Mutating a minibinder against Hfq

The target is Hfq from Alphaproteobacteria, an RNA-binding protein. The site is a stretch of its beta strands, together with the helical segments and loops around them.

Target sequence: MDSHNVQDVFLSHLHTKRTPVTVFLMNGIRLLGTIDSFDKFSLVLRRDRHSQIVYKHTISTIVPLTVVQLFERQGSPQQGRTLSLRS

Starting design, a 94-residue minibinder: QSALEILKKTFGENLEEFVEAHKEGKAFGFGPGFVMAEPLPEKNVLDILTARFLIHRKFSPEEQAKIYEELSKIYKESLEAFLEKVKELVKKLQ

This is the structural model for those sequences.
Amino acid sequence: MDSHNVQDVFLSHLHTKRTPVTVFLMNGIRLLGTIDSFDKFSLVLRRDRHSQIVYKHTISTIVPLTVVQLFERQGSPQQGRTLSLRS
Amino acid sequence: QSALEILKKTFGENLEEFVEAHKEGKAFGFGPGFVMAEPLPEKNVLDILTARFLIHRKFSPEEQAKIYEELSKIYKESLEAFLEKVKELVKKLQ
């Protein structure tokens, strides 16, 4: 529906930069990998030669290995609140 | 059973990393609609995680998506309003 939300920006950034992430699932399982692709309901997490589909409703938290800056340094009014994109 | 006890049981040895990442603003709370990545006091982090846990247990994936879409809209408007809504949800759903 809306492809401009913060989640899409965040996931696209991780995918483009191939940033390693830790994904914590709601059941406490901890996954490691990089994001190969994603859509409205899921993402594909890759580790080595294996990929797995992870459904977004099962994800509690994503922790990137490196600092993620979503437009904070550019200072644009909407992007100036990069981590949240709050108005 | 307290929210902290549930989190300890669920995440075990991973709990410290999980909580600290949220406190430092390195963690991105995730669900359909993606809610936050700001560094927050531990109490607010625990409220958010508790609400996530309760929503996950009580609702279908489709219902969860609607809830997170609404929460995302509130979050965009005001962090204060978002945190108050989270506290309300914890109270209502417990």
């Amino acid at each position: 529906m809306d492809s401009h939300n913060v989640q899409d920006v965040f996931l696209s950034h991780l995918h483009t930069k191939r940033t390693p992430v830790t994904v914590f699932l709601m059941n406490g399982i901890r996954l490691l990998g990089t994001i190969d692709s994603f859509d409205k309901f899921s993402l594909v997490l890759r580790r080595d030669r294996h990929s797995q589909i992870v459904y977004k409703h099962t994800i509690s938290t994503i922790v990137p290995l490196t600092v993620v800056q979503l437009f904070e340094r550019q200072g644009s009014p909407q992007q100036g609140r990069t981590l949240s994109l709050r108005s | 059973q307290s929210a902290l006890e549930i989190l300890k049981k669920t995440f075990g040895e991973n709990l410290e990393e999980f909580v600290e990442a949220h406190k430092e603003g390195k963690a991105f709370g995730f669900g359909p609609g993606f809610v936050m990545a700001e560094p927050l006091p531990e109490k607010n982090v625990l409220d958010i995680l508790t609400a996530r846990f309760l929503i996950h247990r009580k609702f279908s994936p489709e219902e969860q998506a609607k809830i997170y879409e609404e929460l995302s809209k509130i979050y965009k408007e005001s962090l204060e309003a978002f945190l108050e809504k989270v506290k309300e949800l914890v109270k209502k759903l417990q």

All structures and outcomes here are computed, with the effect of each mutation read from a predicted complex and nothing measured. Each mutant is made from, and compared with, the best design so far, called the parent.

In the starting model, binder Phe28 and Phe30 pair their backbones with target Ile62 and Ser60, and their rings lie against target residues including Phe10, Leu11 and Pro64. The binder's second helix covers target Phe24, Arg30, Thr61 and Val63, while its third helix meets target Met26 and the backbone around His57 to Ser60.

The first mutant has methionine in place of Asn14, in the binder's second helix, and predicted binding is greatly reduced. In the parent, Asn14 rests against target Phe24 and Arg30. The mutant cannot be placed reliably on the target, so there are no new contacts to read. A polar side chain may suit this spot beside an arginine better than a greasy one, but that is only an inference. Asn14 stays.

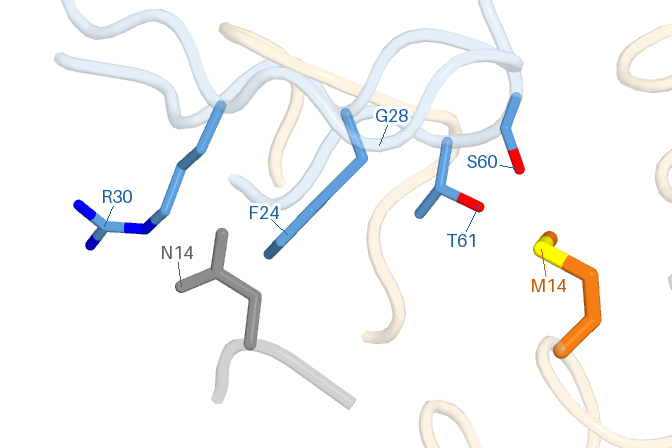
Methionine (new side chain, orange) in place of binder Asn14 (old side chain, gray), laid onto the parent's pose, with target Phe24, Gly28, Arg30, Ser60 and Thr61 in blue. Dashes in these pictures mark polar contacts in a single prediction; the text counts only contacts that most of the models share.

With histidine in place of Arg52, in the binder's third helix, predicted binding is essentially unchanged. Arginine lies against target Met26 and Ser60 and hydrogen bonds to the backbone of Ile59 and Ser60. Histidine keeps that packing and the bond to Ile59, so a shorter polar side chain seems able to do much the same job. The parent is retained.

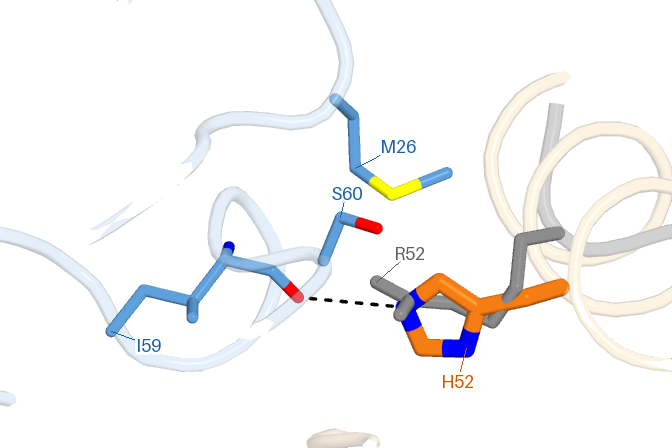
Histidine in place of binder Arg52, with target Met26, Ile59 and Ser60.

Glutamine in place of binder Asn14 scores about level with the parent. The longer amide still touches target Phe24 but no longer Arg30, and binder Arg52 stops packing against target Ser60. Set beside the methionine result, this suggests that position 14 tolerates extra length if the side chain stays polar. The mutation is not kept.

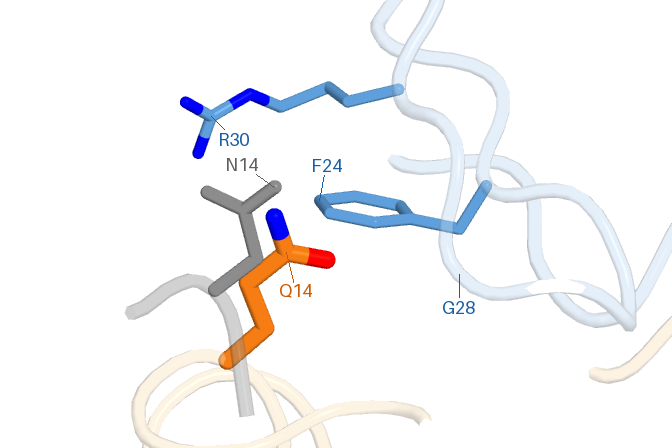
Glutamine in place of binder Asn14, with target Phe24, Gly28 and Arg30.

Tyrosine in place of Ala37, in a binder loop, gives a better predicted binder. Alanine only grazes target Leu83, near the end of the target chain, whereas tyrosine packs against it. The large ring probably spans a gap that a methyl group leaves open. This mutant becomes the parent.

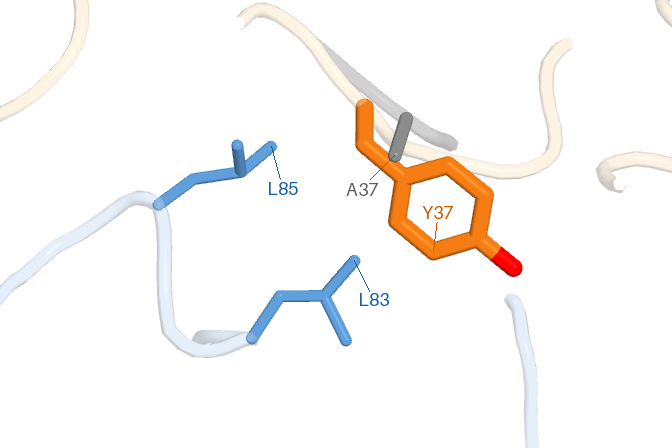
Tyrosine in place of binder Ala37, with target Leu83 and Leu85.

Next is serine in place of Thr10, in the binder's first helix, and the modelled interaction stays about the same. Threonine sits against target Asn27. Serine, a methyl group smaller, only brushes target Met26, Asn27 and Gly28, while binder Asn14 gains a hydrogen bond to the backbone of Gly28. Either the threonine contact matters little or the new bond offsets its loss. Thr10 stays.

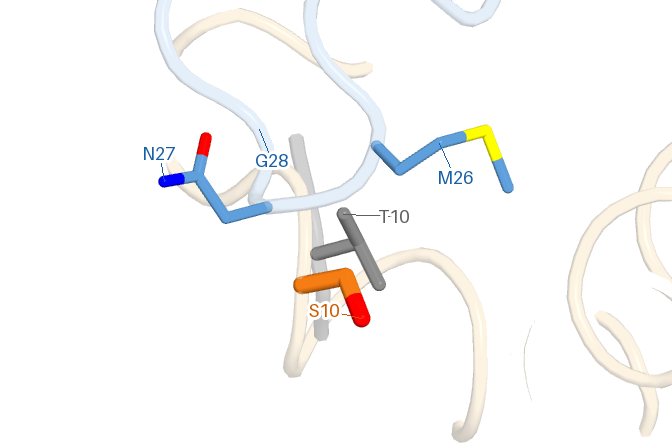
Serine in place of binder Thr10, with target Met26, Asn27 and Gly28.

With tyrosine in place of Phe28, on the binder's first strand, predicted binding is improved. In the parent, phenylalanine lies among target Phe10, Pro64, Val68 and Leu70. Tyrosine keeps Phe10, Pro64 and the backbone pairing with target Ile62, and trades the remaining packing for a hydrogen bond to the backbone of Val68. Elsewhere, binder Asn14 gains a bond to the backbone of target Gly28, and binder His22 loses its bond to target Thr61. The hydroxyl may help in this setting, though the other shifts make its share uncertain. Tyr28 is carried forward with Tyr37.

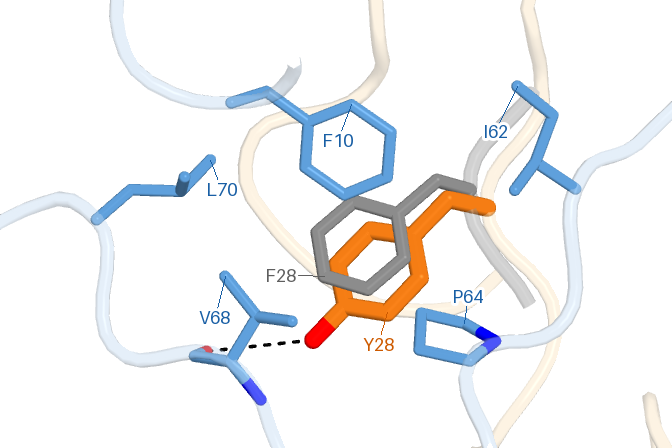
Tyrosine in place of binder Phe28, with target Phe10, Ile62, Pro64, Val68 and Leu70.

The mutant with phenylalanine in place of binder Tyr37 is a poorer predicted binder. In the current parent, Tyr37 lies against target Val6 and Phe71. Phenylalanine meets target Leu85 instead, and binder Pro61 loses touch with target His57. The rings differ only by a hydroxyl, which may influence where this one settles, but no hydrogen bond from it to the target is seen, so the contacts explain the loss only in part. Tyr37 stays.

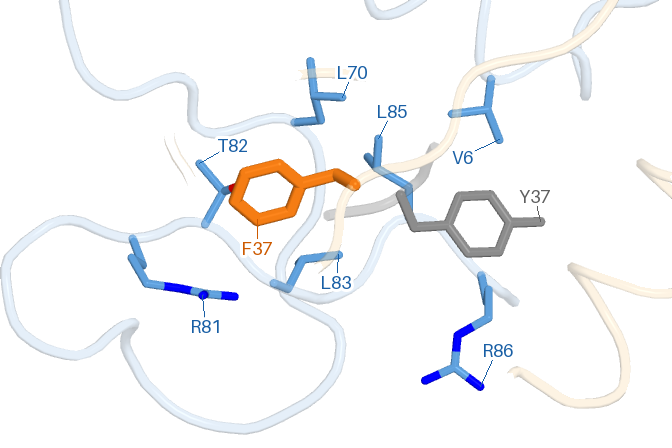
Phenylalanine in place of binder Tyr37, with target Val6, Leu70, Arg81, Thr82, Leu83, Leu85 and Arg86.

Phenylalanine in place of binder Arg52 scores far below the parent. Arginine packs against target Met26 and hydrogen bonds to the backbone of Ile59 and Ser60, whereas phenylalanine hardly reaches Met26 and makes no such bonds. Unlike histidine, its ring has no polar atoms, so it probably leaves this stretch of target backbone without a partner. The mutation is dropped.

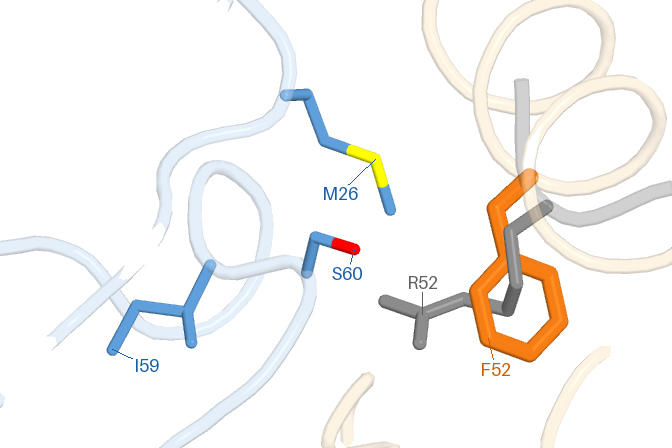
Phenylalanine in place of binder Arg52, with target Met26, Ile59 and Ser60.

Leucine in place of Phe18, in the binder's second helix, makes the modelled interaction stronger. Phenylalanine touches only target Phe24 in the parent, while leucine touches Phe24 and Thr61. Binder His22 recovers its hydrogen bond to target Thr61, and binder Arg52 gains bonds to the backbone of target Lys56 and His57. In exchange, binder Asn14 loses its bond to target Gly28, and binder Glu17 and Tyr37 lose packing against target Arg30 and Val6, respectively. The smaller side chain plausibly lets the helix seat better on the target's strands. Leu18 joins the parent.

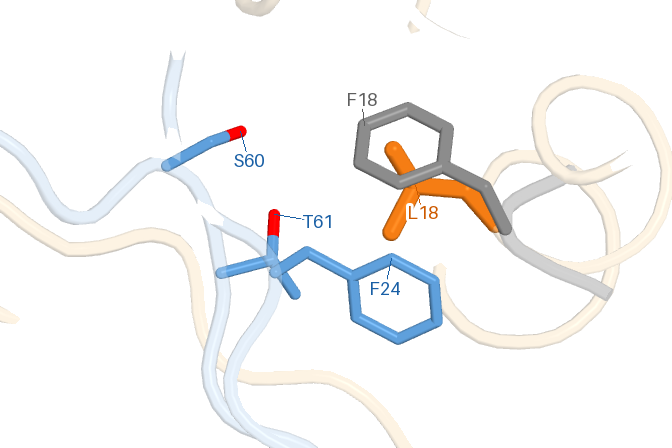
Leucine in place of binder Phe18, with target Phe24, Ser60 and Thr61.

With tyrosine in place of binder Arg52, predicted binding is reduced. The ring stays against target Met26, but arginine's hydrogen bonds to the backbone of target Lys56, His57 and Ile59 are gone. Binder Phe53 also leaves Met26, while binder Tyr37 picks up target Ser84. Tyrosine can donate a hydrogen bond, but its hydroxyl sits at the tip of a rigid ring and is presumably misplaced for this backbone. The parent stands.

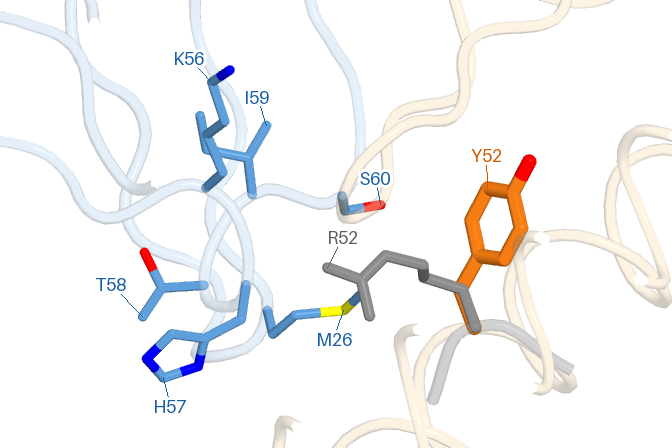
Tyrosine in place of binder Arg52, with target Met26 and Lys56 through Ser60.

Glutamine in place of Phe53, in the binder's third helix, leaves predicted binding about where it was. Both residues lie against target Met26, and glutamine adds a hydrogen bond to its backbone. The pose shifts, and binder Glu17 regains packing against target Arg30, but binder Gly33, Arg52 and His56 lose their bonds to target Gln7, Lys56 and His57, respectively. Gains and losses appear to cancel, and Phe53 is retained.

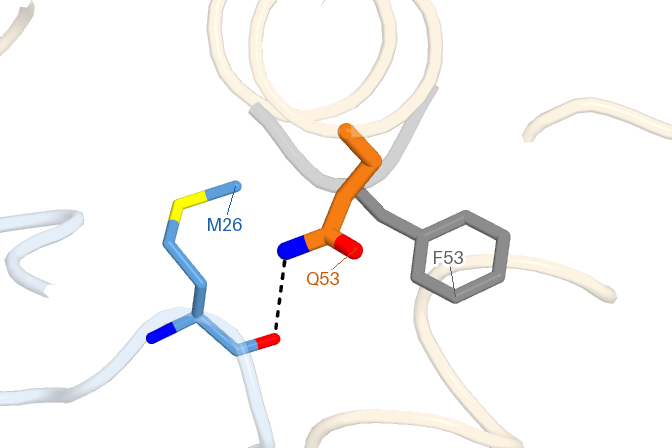
Glutamine in place of binder Phe53, with target Met26.

A double mutant, with isoleucine in place of binder Ala27 and lysine in place of binder Leu79, is expected to be a much weaker binder. In its loop, Ala27 only skims target Thr61, Ile62 and Val63, while isoleucine packs against Thr61 and Val63. Position 79, in the binder's fifth helix, has no stable target contact before or after. Binder His22 and Gly33 lose their hydrogen bonds to target Thr61 and Gln7, and binder Phe30 comes away from target Phe10. Isoleucine could crowd the interface, or lysine could disturb the binder's own packing, and the two effects cannot be separated. Neither mutation is kept.

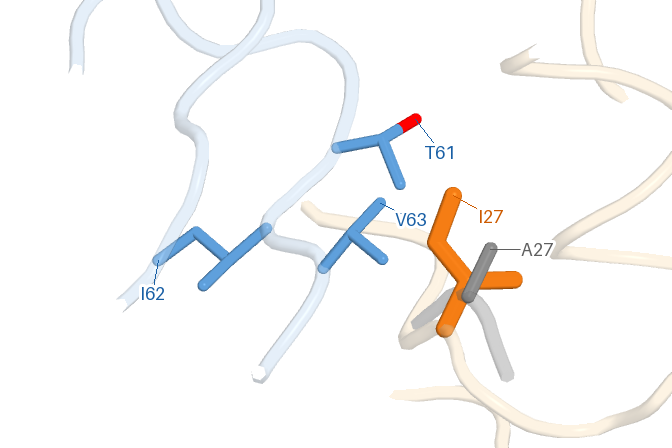
Isoleucine in place of binder Ala27, with target Thr61, Ile62 and Val63.

Tyrosine in place of Phe11, in the binder's first helix, scores on a par with the parent. The ring remains against target Gly28, and its packing against target Ser60 becomes a hydrogen bond. Meanwhile binder Arg52 loses its bonds to the backbone of target Lys56 and His57, and binder Phe53 loses target Met26. The new bond seems to come at the expense of its neighbours. Phe11 stays.

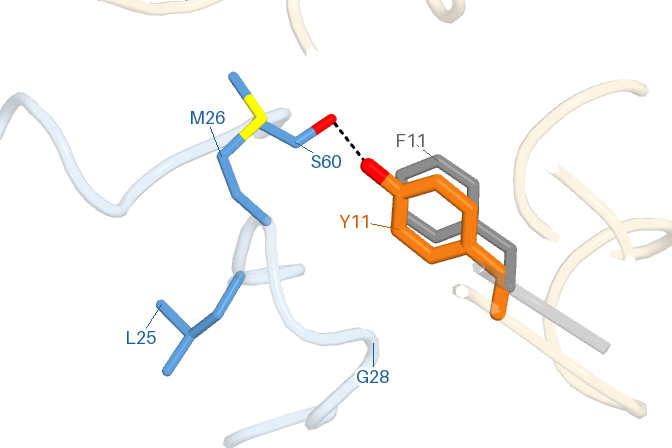
Tyrosine in place of binder Phe11, with target Leu25, Met26, Gly28 and Ser60.

With threonine in place of Val35, on the binder's second strand, the modelled interaction gets weaker. Valine nestles against target Val6, Gln7 and Phe10. Threonine has nearly the same shape but exchanges that packing for a hydrogen bond to Gln7. Binder His56 also loses packing against target His57 and Thr58, although binder Tyr37 gains target Thr82 and Leu83. This largely nonpolar face of the target helix probably favors a methyl group over a hydroxyl. Val35 is retained.

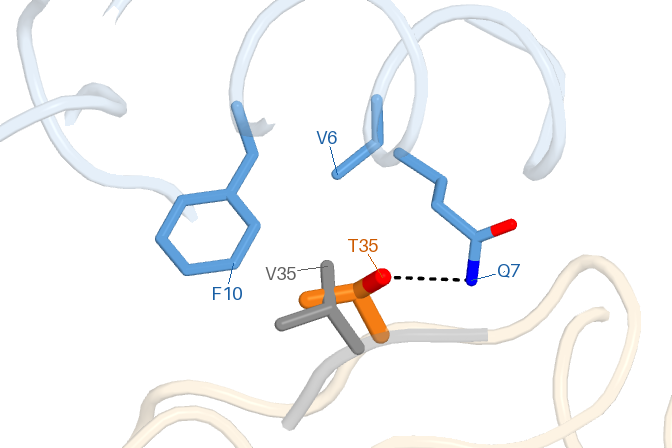
Threonine in place of binder Val35, with target Val6, Gln7 and Phe10.

A double mutant, with arginine in place of binder Lys26 and glutamine in place of binder Arg52, scores above the parent. At loop position 26, either residue only brushes target Ile62, Val63 and Pro64. Gln52 keeps the contact with target Met26 and packs against Ser60, bonding to the backbone there instead of at Lys56, His57 and Ile59. Binder Phe53 loses its contact with Met26. Glutamine fits the idea that position 52 needs to hydrogen bond to the target backbone, but neither mutation is tested alone, so neither can take the credit. Both pass into the parent.

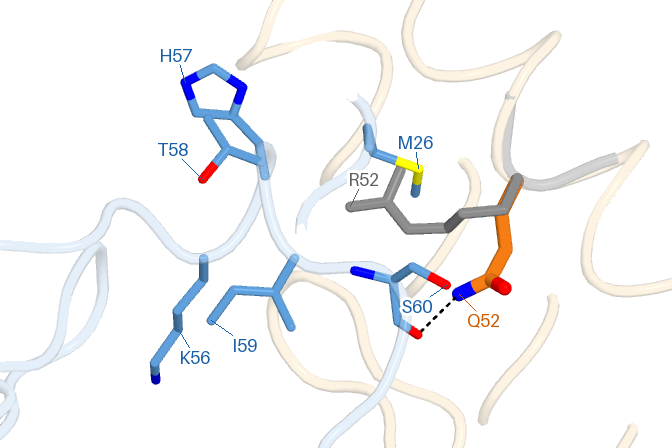
Glutamine in place of binder Arg52, with target Met26 and Lys56 through Ser60.

Histidine in place of Glu38, in a binder loop, makes no real difference to predicted binding. Glutamate forms a salt bridge with target Arg86, and histidine finds no lasting partner. The bridge apparently contributes little, perhaps because Arg86 lies near the end of the chain, where it is likely to be mobile and exposed to water. Glu38 stays.

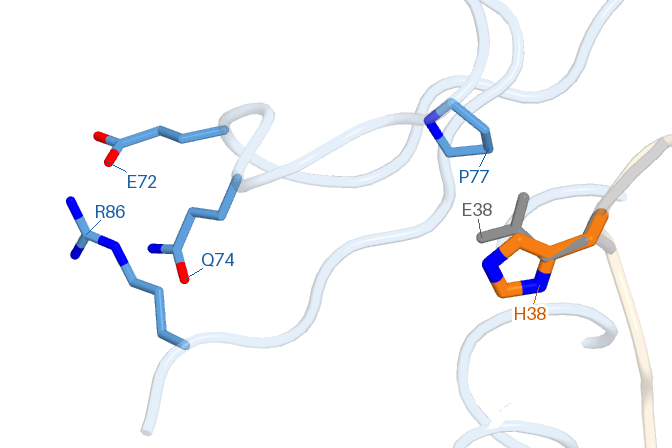
Histidine in place of binder Glu38, with target Glu72, Gln74, Pro77 and Arg86.

Phenylalanine in place of binder Tyr28 restores the starting residue, and predicted binding is about unchanged. In this parent, tyrosine touches target Phe10, Pro64, Val68, Phe71 and Arg73 and hydrogen bonds to Arg73. Phenylalanine gives up Phe71 and Arg73, gains Leu70 and keeps the rest, including the backbone pairing with target Ile62. Binder Tyr37 also loses Phe71. The hydroxyl's earlier advantage therefore seems to depend on the rest of the design. The parent keeps Tyr28.

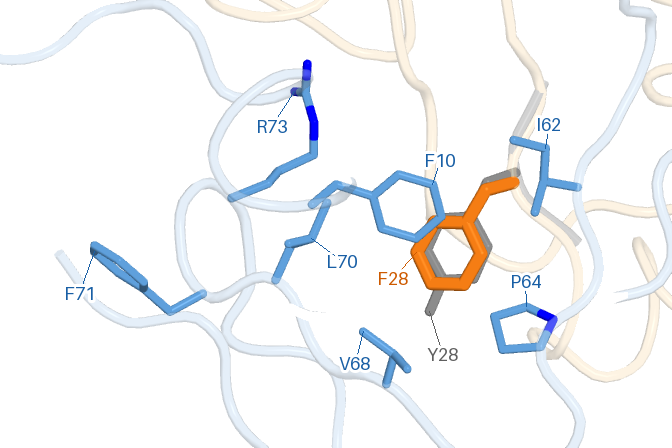
Phenylalanine in place of binder Tyr28, with target Phe10, Ile62, Pro64, Val68, Leu70, Phe71 and Arg73.

The best design overall is this parent, carrying Leu18, Arg26, Tyr28, Tyr37 and Gln52. It is a far better predicted binder than the starting design, and its interface is modelled with confidence.

Final sequence: QSALEILKKTFGENLEELVEAHKEGRAYGFGPGFVMYEPLPEKNVLDILTAQFLIHRKFSPEEQAKIYEELSKIYKESLEAFLEKVKELVKKLQ

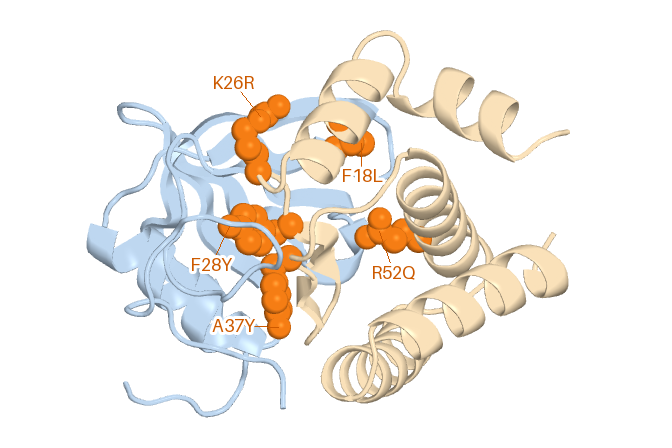
The whole final complex, with the target in pale blue, the binder in pale orange and the side chains that differ from the start as orange spheres.

The predictions favor a binder that pairs a strand with the backbone of target Ser60 and Ile62 and covers the nonpolar surface beside it. Aromatic rings at binder positions 28 and 30 do this around target Phe10, with tyrosine at 28 matching or bettering phenylalanine. Nonpolar valine is preferred to threonine at binder position 35, while the backbone of binder Gly31, Gly33 and Phe34 already bonds to target Gln7. At binder position 37, tyrosine is favored over both alanine and phenylalanine, although its partners vary between models.

On the binder's helices, the models prefer leucine to phenylalanine at 18, against target Phe24 and Thr61, and an amide to methionine at 14. Position 52 does best with a polar side chain that lies against target Met26 and bonds to the nearby target backbone, as arginine, histidine and glutamine all do. The predictions argue against phenylalanine or tyrosine there, and against combining isoleucine at 27 with lysine at 79. They show no net reward for added hydrogen bonds at binder positions 11 and 53, and little dependence on the salt bridge at 38, so a new polar contact is worth weighing against whatever it displaces.